User: How does this 64-residue minibinder sit on its target, photosystem II protein PsbQ from Synechococcus sp. RSCCF101?

Starting design: MEEIIKKMTKEEAEDFLKFLKKKFPPFYEPVKKLPDDKPIKEYIISNSEAYQVFIAYLFFKEDQ

Target: MTRAAAALLIALTSAGCSLSPPGGVITQEERDELRTRLLRGFEQVRSYSYVMIHGAEPCPFALGVIKAAPTLLDDMEAARVQAQPLLDDPAEAPAVASRLKVLASWISEVRESRELAFEVMRDQCPDS

Computed backbone of the complex, before any changes:
């Protein structure tokens, strides 16, 4: 996990507010777990995508992207939803808006990686 | 993650080199001549592509 990526995602998840009760409340521990899981999943998908595209044996890494991406996208959406209400706080809104733009970019990157991984499996990994 | 790289042993560095030789040969060529684990660590920390490949190696190793 890169220092820049970890610092940015920690700030996004740390700035998230509690969900409305009931059934929507997220504890600090649950936010920390979401942040950890999101950062780990993003590092895995980004790194696997790089080796899938540029490496000599793309198939194991394409499969790895396909397996990891759905949970990562769910976690990223959860992080986005938790951050949205902070846009109503004038003191926080500029920073949160900037972080939400980064998160949107990461979601797009993961979606594109998943699409490419399916193409790699279809075209380069017969009978995998 | 920087702490994991700094704590990498010589044996782990050699295993990473085997990964590179098989999975990513063009990347293996510039690092295969490094004399020990310290230059490999510095390369990984300072080069974003090397960092990405190392992260992939760590996850791949966990998946085995």
């Amino acid at each position: 996990m890169t220092r820049a990526a970890a610092a940015l995602l920690i700030a996004l998840t740390s700035a998230g507010c509690s969900l409305s009760p009931p059934g929507g409340v997220i504890t600090q521990e649950e936010r920390d777990e979401l942040r950890t899981r999101l950062l780990r999943g993003f590092e895995q998908v980004r790194s696997y995508s790089y080796v899938m595209i540029h490496g000599a044996e793309p198939c194991p890494f394409a499969l790895g992207v396909i397996k990891a991406a759905p949970t990562l996208l769910d976690d990223m959406e959860a992080a986005r939803v938790q951050a949205q209400p902070l846009l109503d706080d004038p003191a926080e809104a500029p920073a949160v808006a900037s972080r939400l733009k980064v998160l949107a970019s990461w979601i797009s990157e993961v979606r594109e990686s998943r699409e490419l991984a399916f193409e790699v499996m279809r075209d380069q990994c017969p009978d995998s | 993650m920087e702490e994991i790289i700094k704590k990498m042993t010589k044996e782990e560095a050699e295993d990473f080199l085997k990964f590179l030789k098989k999975k990513f040969p063009p990347f293996y060529e510039p690092v295969k001549k490094l004399p020990d684990d310290k230059p490999i660590k510095e390369y990984i920390i300072s080069n974003s592509e090397a960092y990405q490949v190392f992260i992939a190696y760590l996850f791949f190793k966990e998946d085995q």

Expert: The binder's fifth helix lies along the target helix spanning Arg40 to Val51, while binder residues 19 to 25 meet the target between Tyr50 and Phe61. All structures and binding changes here are computed predictions, not laboratory measurements.

User: Binder Phe24 rests against the target's Tyr50, His54 and Gly55. Assume valine in place of Phe24. Is binding predicted to drop?

Expert: No, it's predicted to rise sharply, and this variant becomes the running best. Val24 touches target Val51, binder Phe27 reaches target Tyr50, and binder Lys22 gains a salt bridge to target Glu57. A smaller loop residue may let its neighbours settle closer.

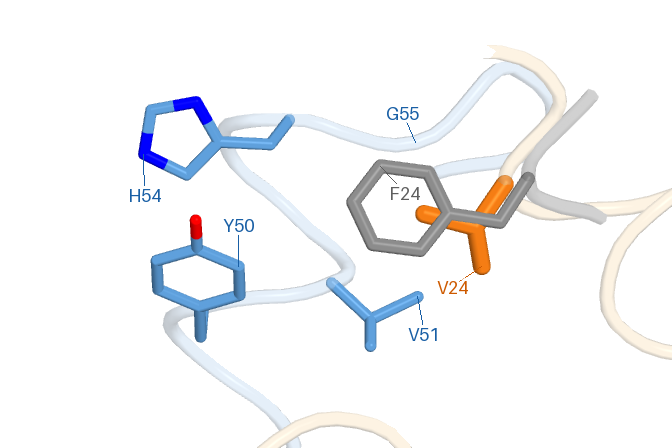
Valine in place of Phe24, with the old side chain gray, the new one orange, and target Tyr50, Val51, His54 and Gly55 blue. Only one of the repeated predictions is pictured each time, with dashes for its possible hydrogen bonds; a bond that most other predictions lack is treated as absent in the text.

User: Binder Phe60 touches target Phe61, and its backbone hydrogen-bonds to target Tyr48. Does tryptophan in place of Phe60 tighten or loosen the modelled complex?

Expert: Neither; it's about unchanged, so Phe60 stays. Tryptophan keeps both contacts, suggesting that either aromatic ring serves.

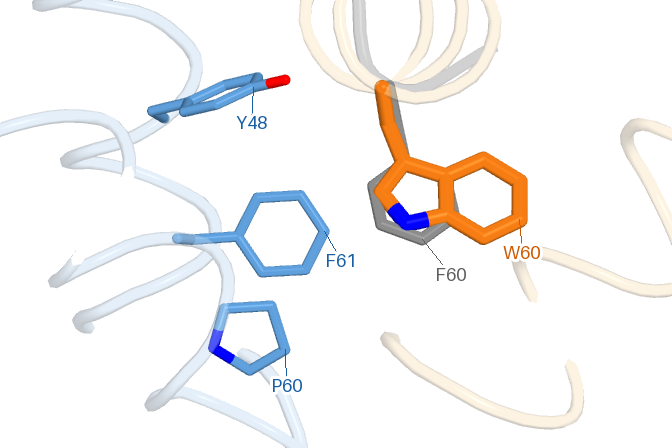
Tryptophan in place of Phe60, beside target Tyr48, Pro60 and Phe61.

User: Binder Lys23 has a salt bridge to target Glu57, a backbone bond to Ala56 and contact with Phe61. Is binding gained or reduced with leucine in place of Lys23?

Expert: Reduced, in the prediction. Leucine lies against target Glu57 and Phe61, and the backbone bond moves to Glu57. That shift may contribute, along with the loss of salt bridges from binder positions 22 and 23.

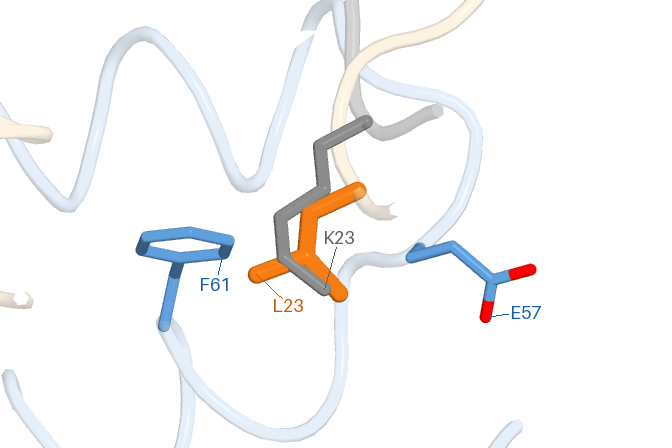
Leucine in place of Lys23, beside target Glu57 and Phe61.

User: Assume methionine in place of Phe60, the ring against target Phe61. Is binding predicted to drop?

Expert: Yes, it's predicted to drop. Methionine touches target Pro60 and Phe61, but binder Lys22 loses its salt bridge and Val24 leaves target Val51. A flexible chain probably braces this region less well than a ring.

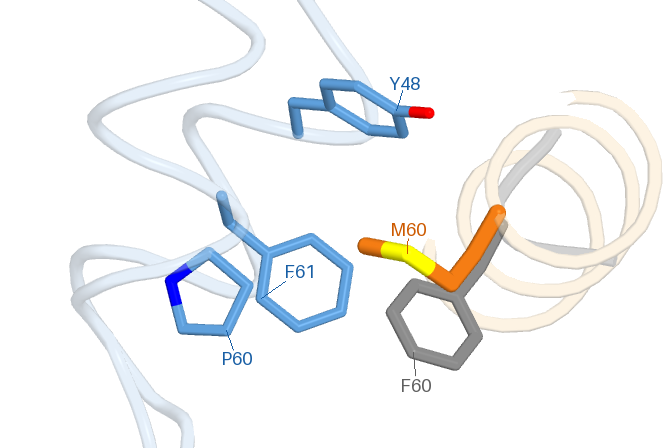
Methionine in place of Phe60, beside target Tyr48, Pro60 and Phe61.

User: Binder Ile4 grazes target Arg3, and Phe59 nestles among target Arg40, Glu43, Gln44 and Tyr48. Do leucine in place of Ile4 and glutamate in place of Phe59 tighten or loosen the complex?

Expert: They greatly loosen the modelled complex, leaving no reliable placement. Trading a ring for a negative charge near target Glu43 is a plausible cause, though neither mutation is isolated.

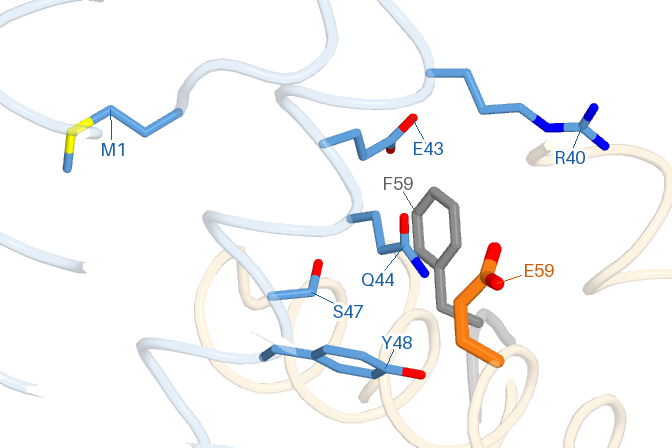
Glutamate in place of Phe59, with target Arg40, Glu43, Gln44 and Tyr48.

User: Binder Phe27 leans on target Tyr50. Is binding gained or reduced with threonine in place of Phe27?

Expert: Predicted binding is greatly reduced. Thr27 makes no lasting contact, and although binder Tyr28 hydrogen-bonds to target Tyr50, the binder loses its Lys22 salt bridge and Val24 packing. Short, polar threonine may support this helix poorly.

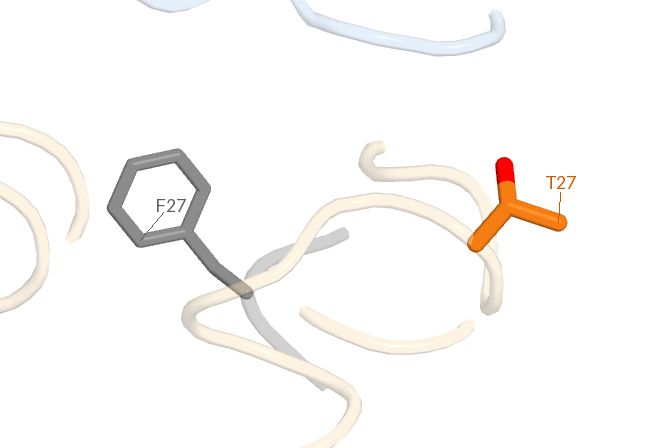
Threonine in place of Phe27, with the old binder laid onto the new pose.

User: Binder Asp63 hydrogen-bonds to target Tyr48. Assume methionine in place of Asp63. Is binding predicted to drop?

Expert: Yes, steeply. Methionine touches the tyrosine but loses the hydrogen bond, so this spot seems to need a good acceptor.

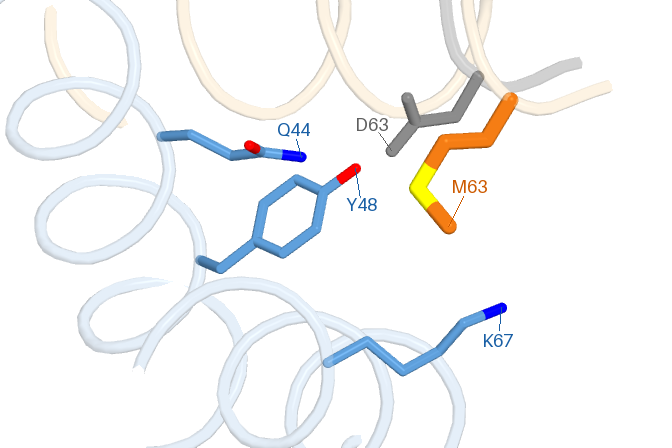
Methionine in place of Asp63, near target Gln44, Tyr48 and Lys67.

User: Binder Ile55 touches target Glu43 and Ser47, and binder Ala56 touches target Ser47 and Val51. Do tyrosine in place of Ile55 and isoleucine in place of Ala56 tighten or loosen the complex?

Expert: They loosen the modelled complex severely, and the binder's position becomes uncertain. Added bulk at either site could hold the helices apart.

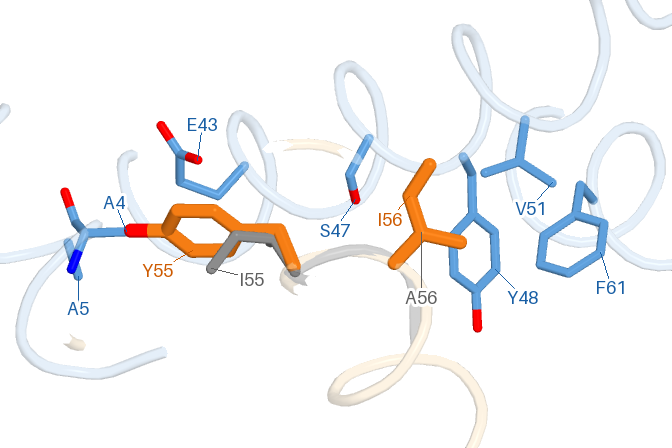
Tyrosine in place of Ile55 and isoleucine in place of Ala56, laid onto the earlier pose near target Glu43, Ser47 and Val51.

User: Binder Leu58 has no consistent target contact. Is binding gained or reduced with phenylalanine in place of Leu58?

Expert: Neither; predicted binding is about the same, so leucine stays. The ring only brushes target Arg40, probably too lightly to matter.

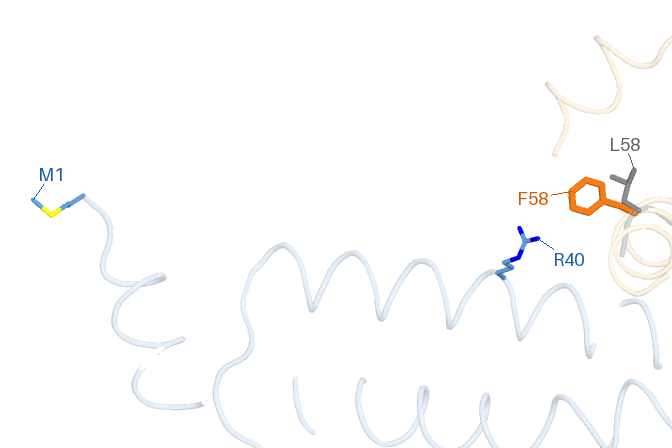
Phenylalanine in place of Leu58, near target Met1 and Arg40.

User: Assume just leucine in place of Ala56, the binder residue against target Ser47 and Val51. Is binding predicted to drop?

Expert: Yes, by a large margin, and no dependable pose emerges. This single mutation suggests that the space fits a methyl group and little more.

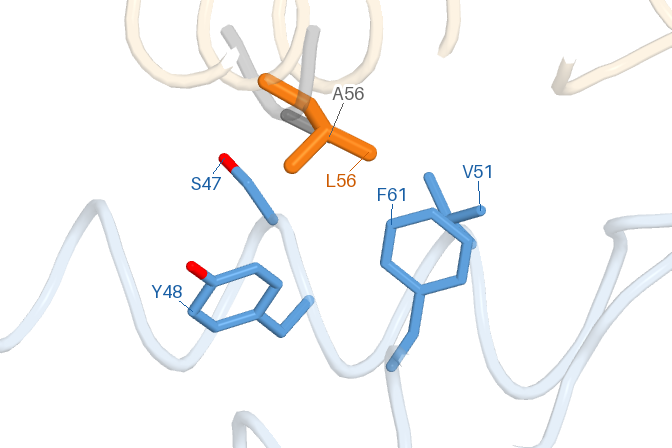
Leucine in place of binder Ala56, with target Ser47, Tyr48, Val51 and Phe61.

User: Binder Phe27 touches target Tyr50, and Glu62 pairs with target Arg40. Do methionine in place of Phe27 and aspartate in place of Glu62 tighten or loosen the complex?

Expert: Neither; the modelled complex is about as tight, and the running best stands. Neither new residue keeps a steady target contact, so both old contacts look dispensable. Threonine's earlier cost therefore probably goes beyond losing the ring's contact.

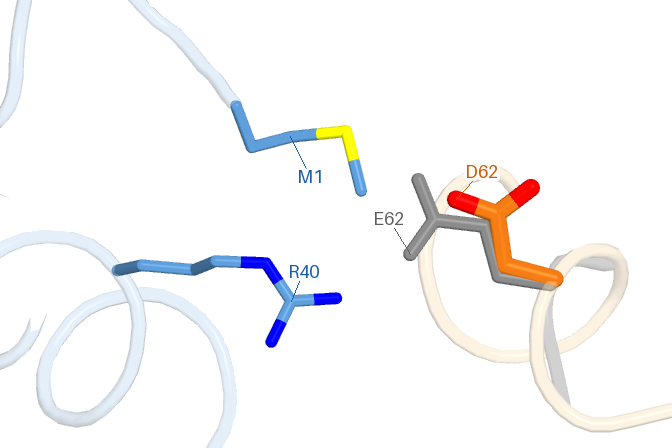
Aspartate in place of Glu62, near target Met1 and Arg40.

User: Binder Met1 has no stable contact, while Phe59 sits between target Arg40 and Tyr48. Is binding gained or reduced with asparagine in place of Met1 and aspartate in place of Phe59?

Expert: Greatly reduced, in the model. Asn1 stays free, Asp59 touches only target Tyr48, and the pose shifts, breaking binder Lys22's salt bridge and Phe60's backbone bond. An acid near target Glu43 is again suspect, though again one of two mutations.

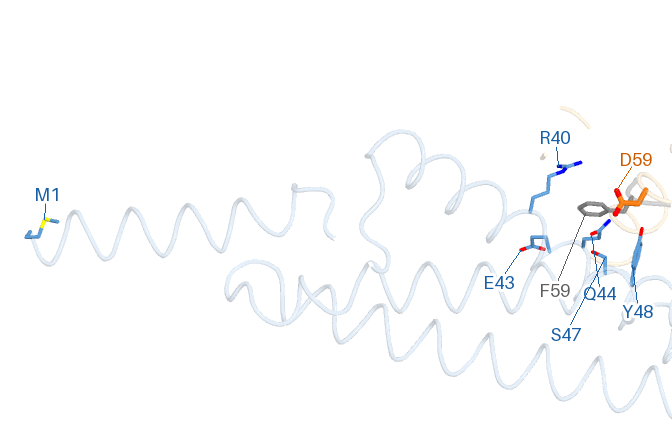
Aspartate in place of Phe59, with target Arg40, Glu43, Gln44 and Tyr48.

User: Binder Lys23 contacts target Ala56, Glu57 and Phe61, and Phe59 still lies beside target Glu43. Assume tyrosine in place of Lys23 and histidine in place of Phe59. Is binding predicted to drop?

Expert: No, it's predicted to rise, and both mutations join Val24 in the running best. Tyr23 keeps the backbone bond to target Ala56 and covers Glu57 and Phe61, though the salt bridges to Glu57 go. His59 retains most of the old packing and hydrogen-bonds to target Glu43. Either ring, or both, could explain the gain.

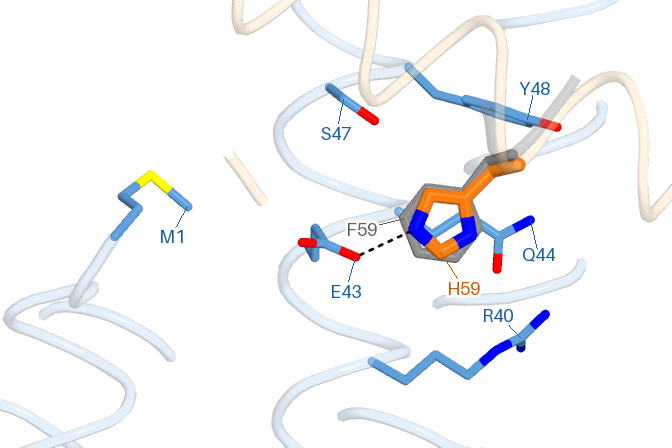
Histidine in place of Phe59, with target Arg40, Glu43, Gln44 and Tyr48.

User: Binder Gln52 lies against target Arg46, Ser47 and Tyr50. Does leucine in place of Gln52 tighten or loosen the modelled complex?

Expert: Neither appreciably, so glutamine stays. Leucine touches the same residues, suggesting that shape matters more than polarity here.

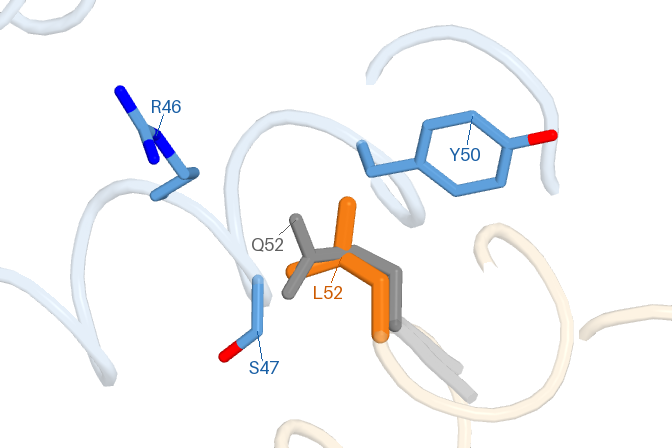
Leucine in place of Gln52, beside target Arg46, Ser47 and Tyr50.

User: Binder Met1 skims target Glu43, to which His59 hydrogen-bonds. Is binding gained or reduced with tryptophan in place of Met1 and tyrosine in place of His59?

Expert: Predicted binding is greatly reduced. Yet both new residues hydrogen-bond to target Glu43, and Tyr59 also bonds to the backbone of target Arg40. The contacts don't explain this loss.

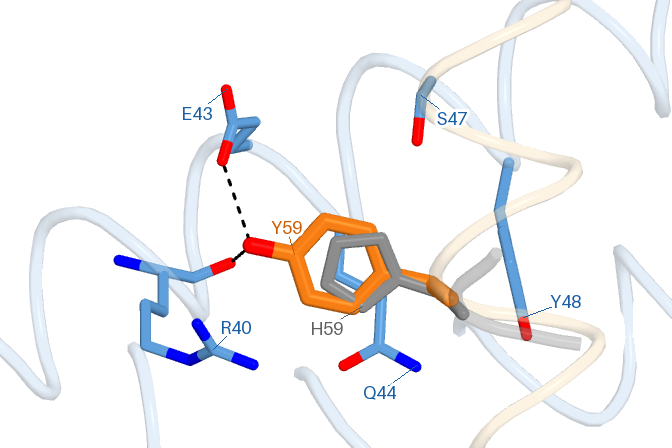
Tyrosine in place of His59, with target Arg40, Glu43, Gln44 and Tyr48.

User: Binder Pro26 has no regular target contact, and Gln52 meets target Arg46, Ser47 and Tyr50. Assume lysine in place of Pro26 and leucine in place of Gln52. Is binding predicted to drop?

Expert: No, it's predicted to stay about level, and neither is kept. Leu52 preserves those contacts, and Lys26 reaches target His54 without apparent benefit.

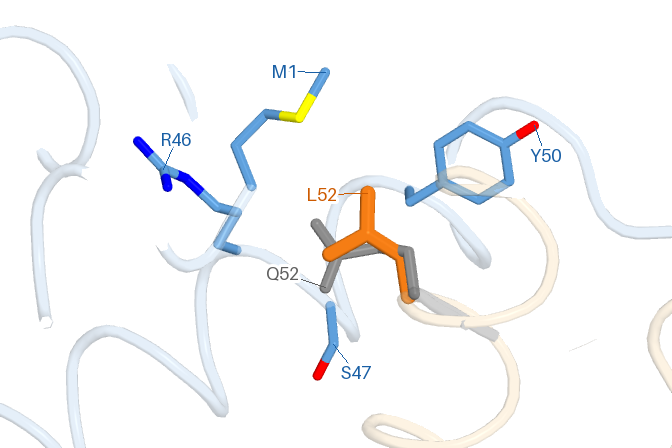
Leucine in place of Gln52, near target Met1, Arg46, Ser47 and Tyr50.

User: Which design is best overall, and what does this target want?

Expert: The variant with Val24, Tyr23 and His59 is predicted to bind far better than the start, with a confidently modelled interface.

Final design: MEEIIKKMTKEEAEDFLKFLKKYVPPFYEPVKKLPDDKPIKEYIISNSEAYQVFIAYLHFKEDQ

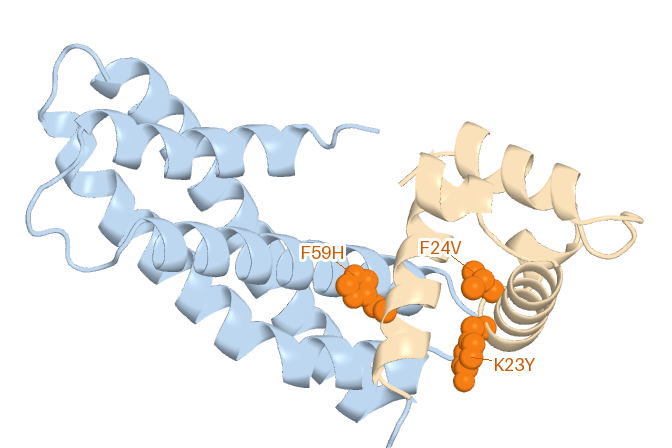
The final complex, with the target pale blue, the binder pale orange and the side chains that differ from the start as orange spheres.

The predictions favor a close-fitting fifth helix on the binder: small Ala56 against target Ser47, an aromatic residue at 60 against target Phe61, and an acceptor such as Asp63 for target Tyr48. Binder position 59 suits phenylalanine or, alongside Tyr23, histidine. In the binder's other patch they favor compact valine at 24, a backbone bond from 23 to target Ala56, and a sizeable hydrophobic residue at 27. Binder positions 26, 52, 58 and 62 tolerate the mutations tried.

They disfavor leucine at 23, threonine at 27, bulk at 56 and methionine at 60 or 63. On the weaker evidence of paired mutations, they also argue against acids or tyrosine at 59.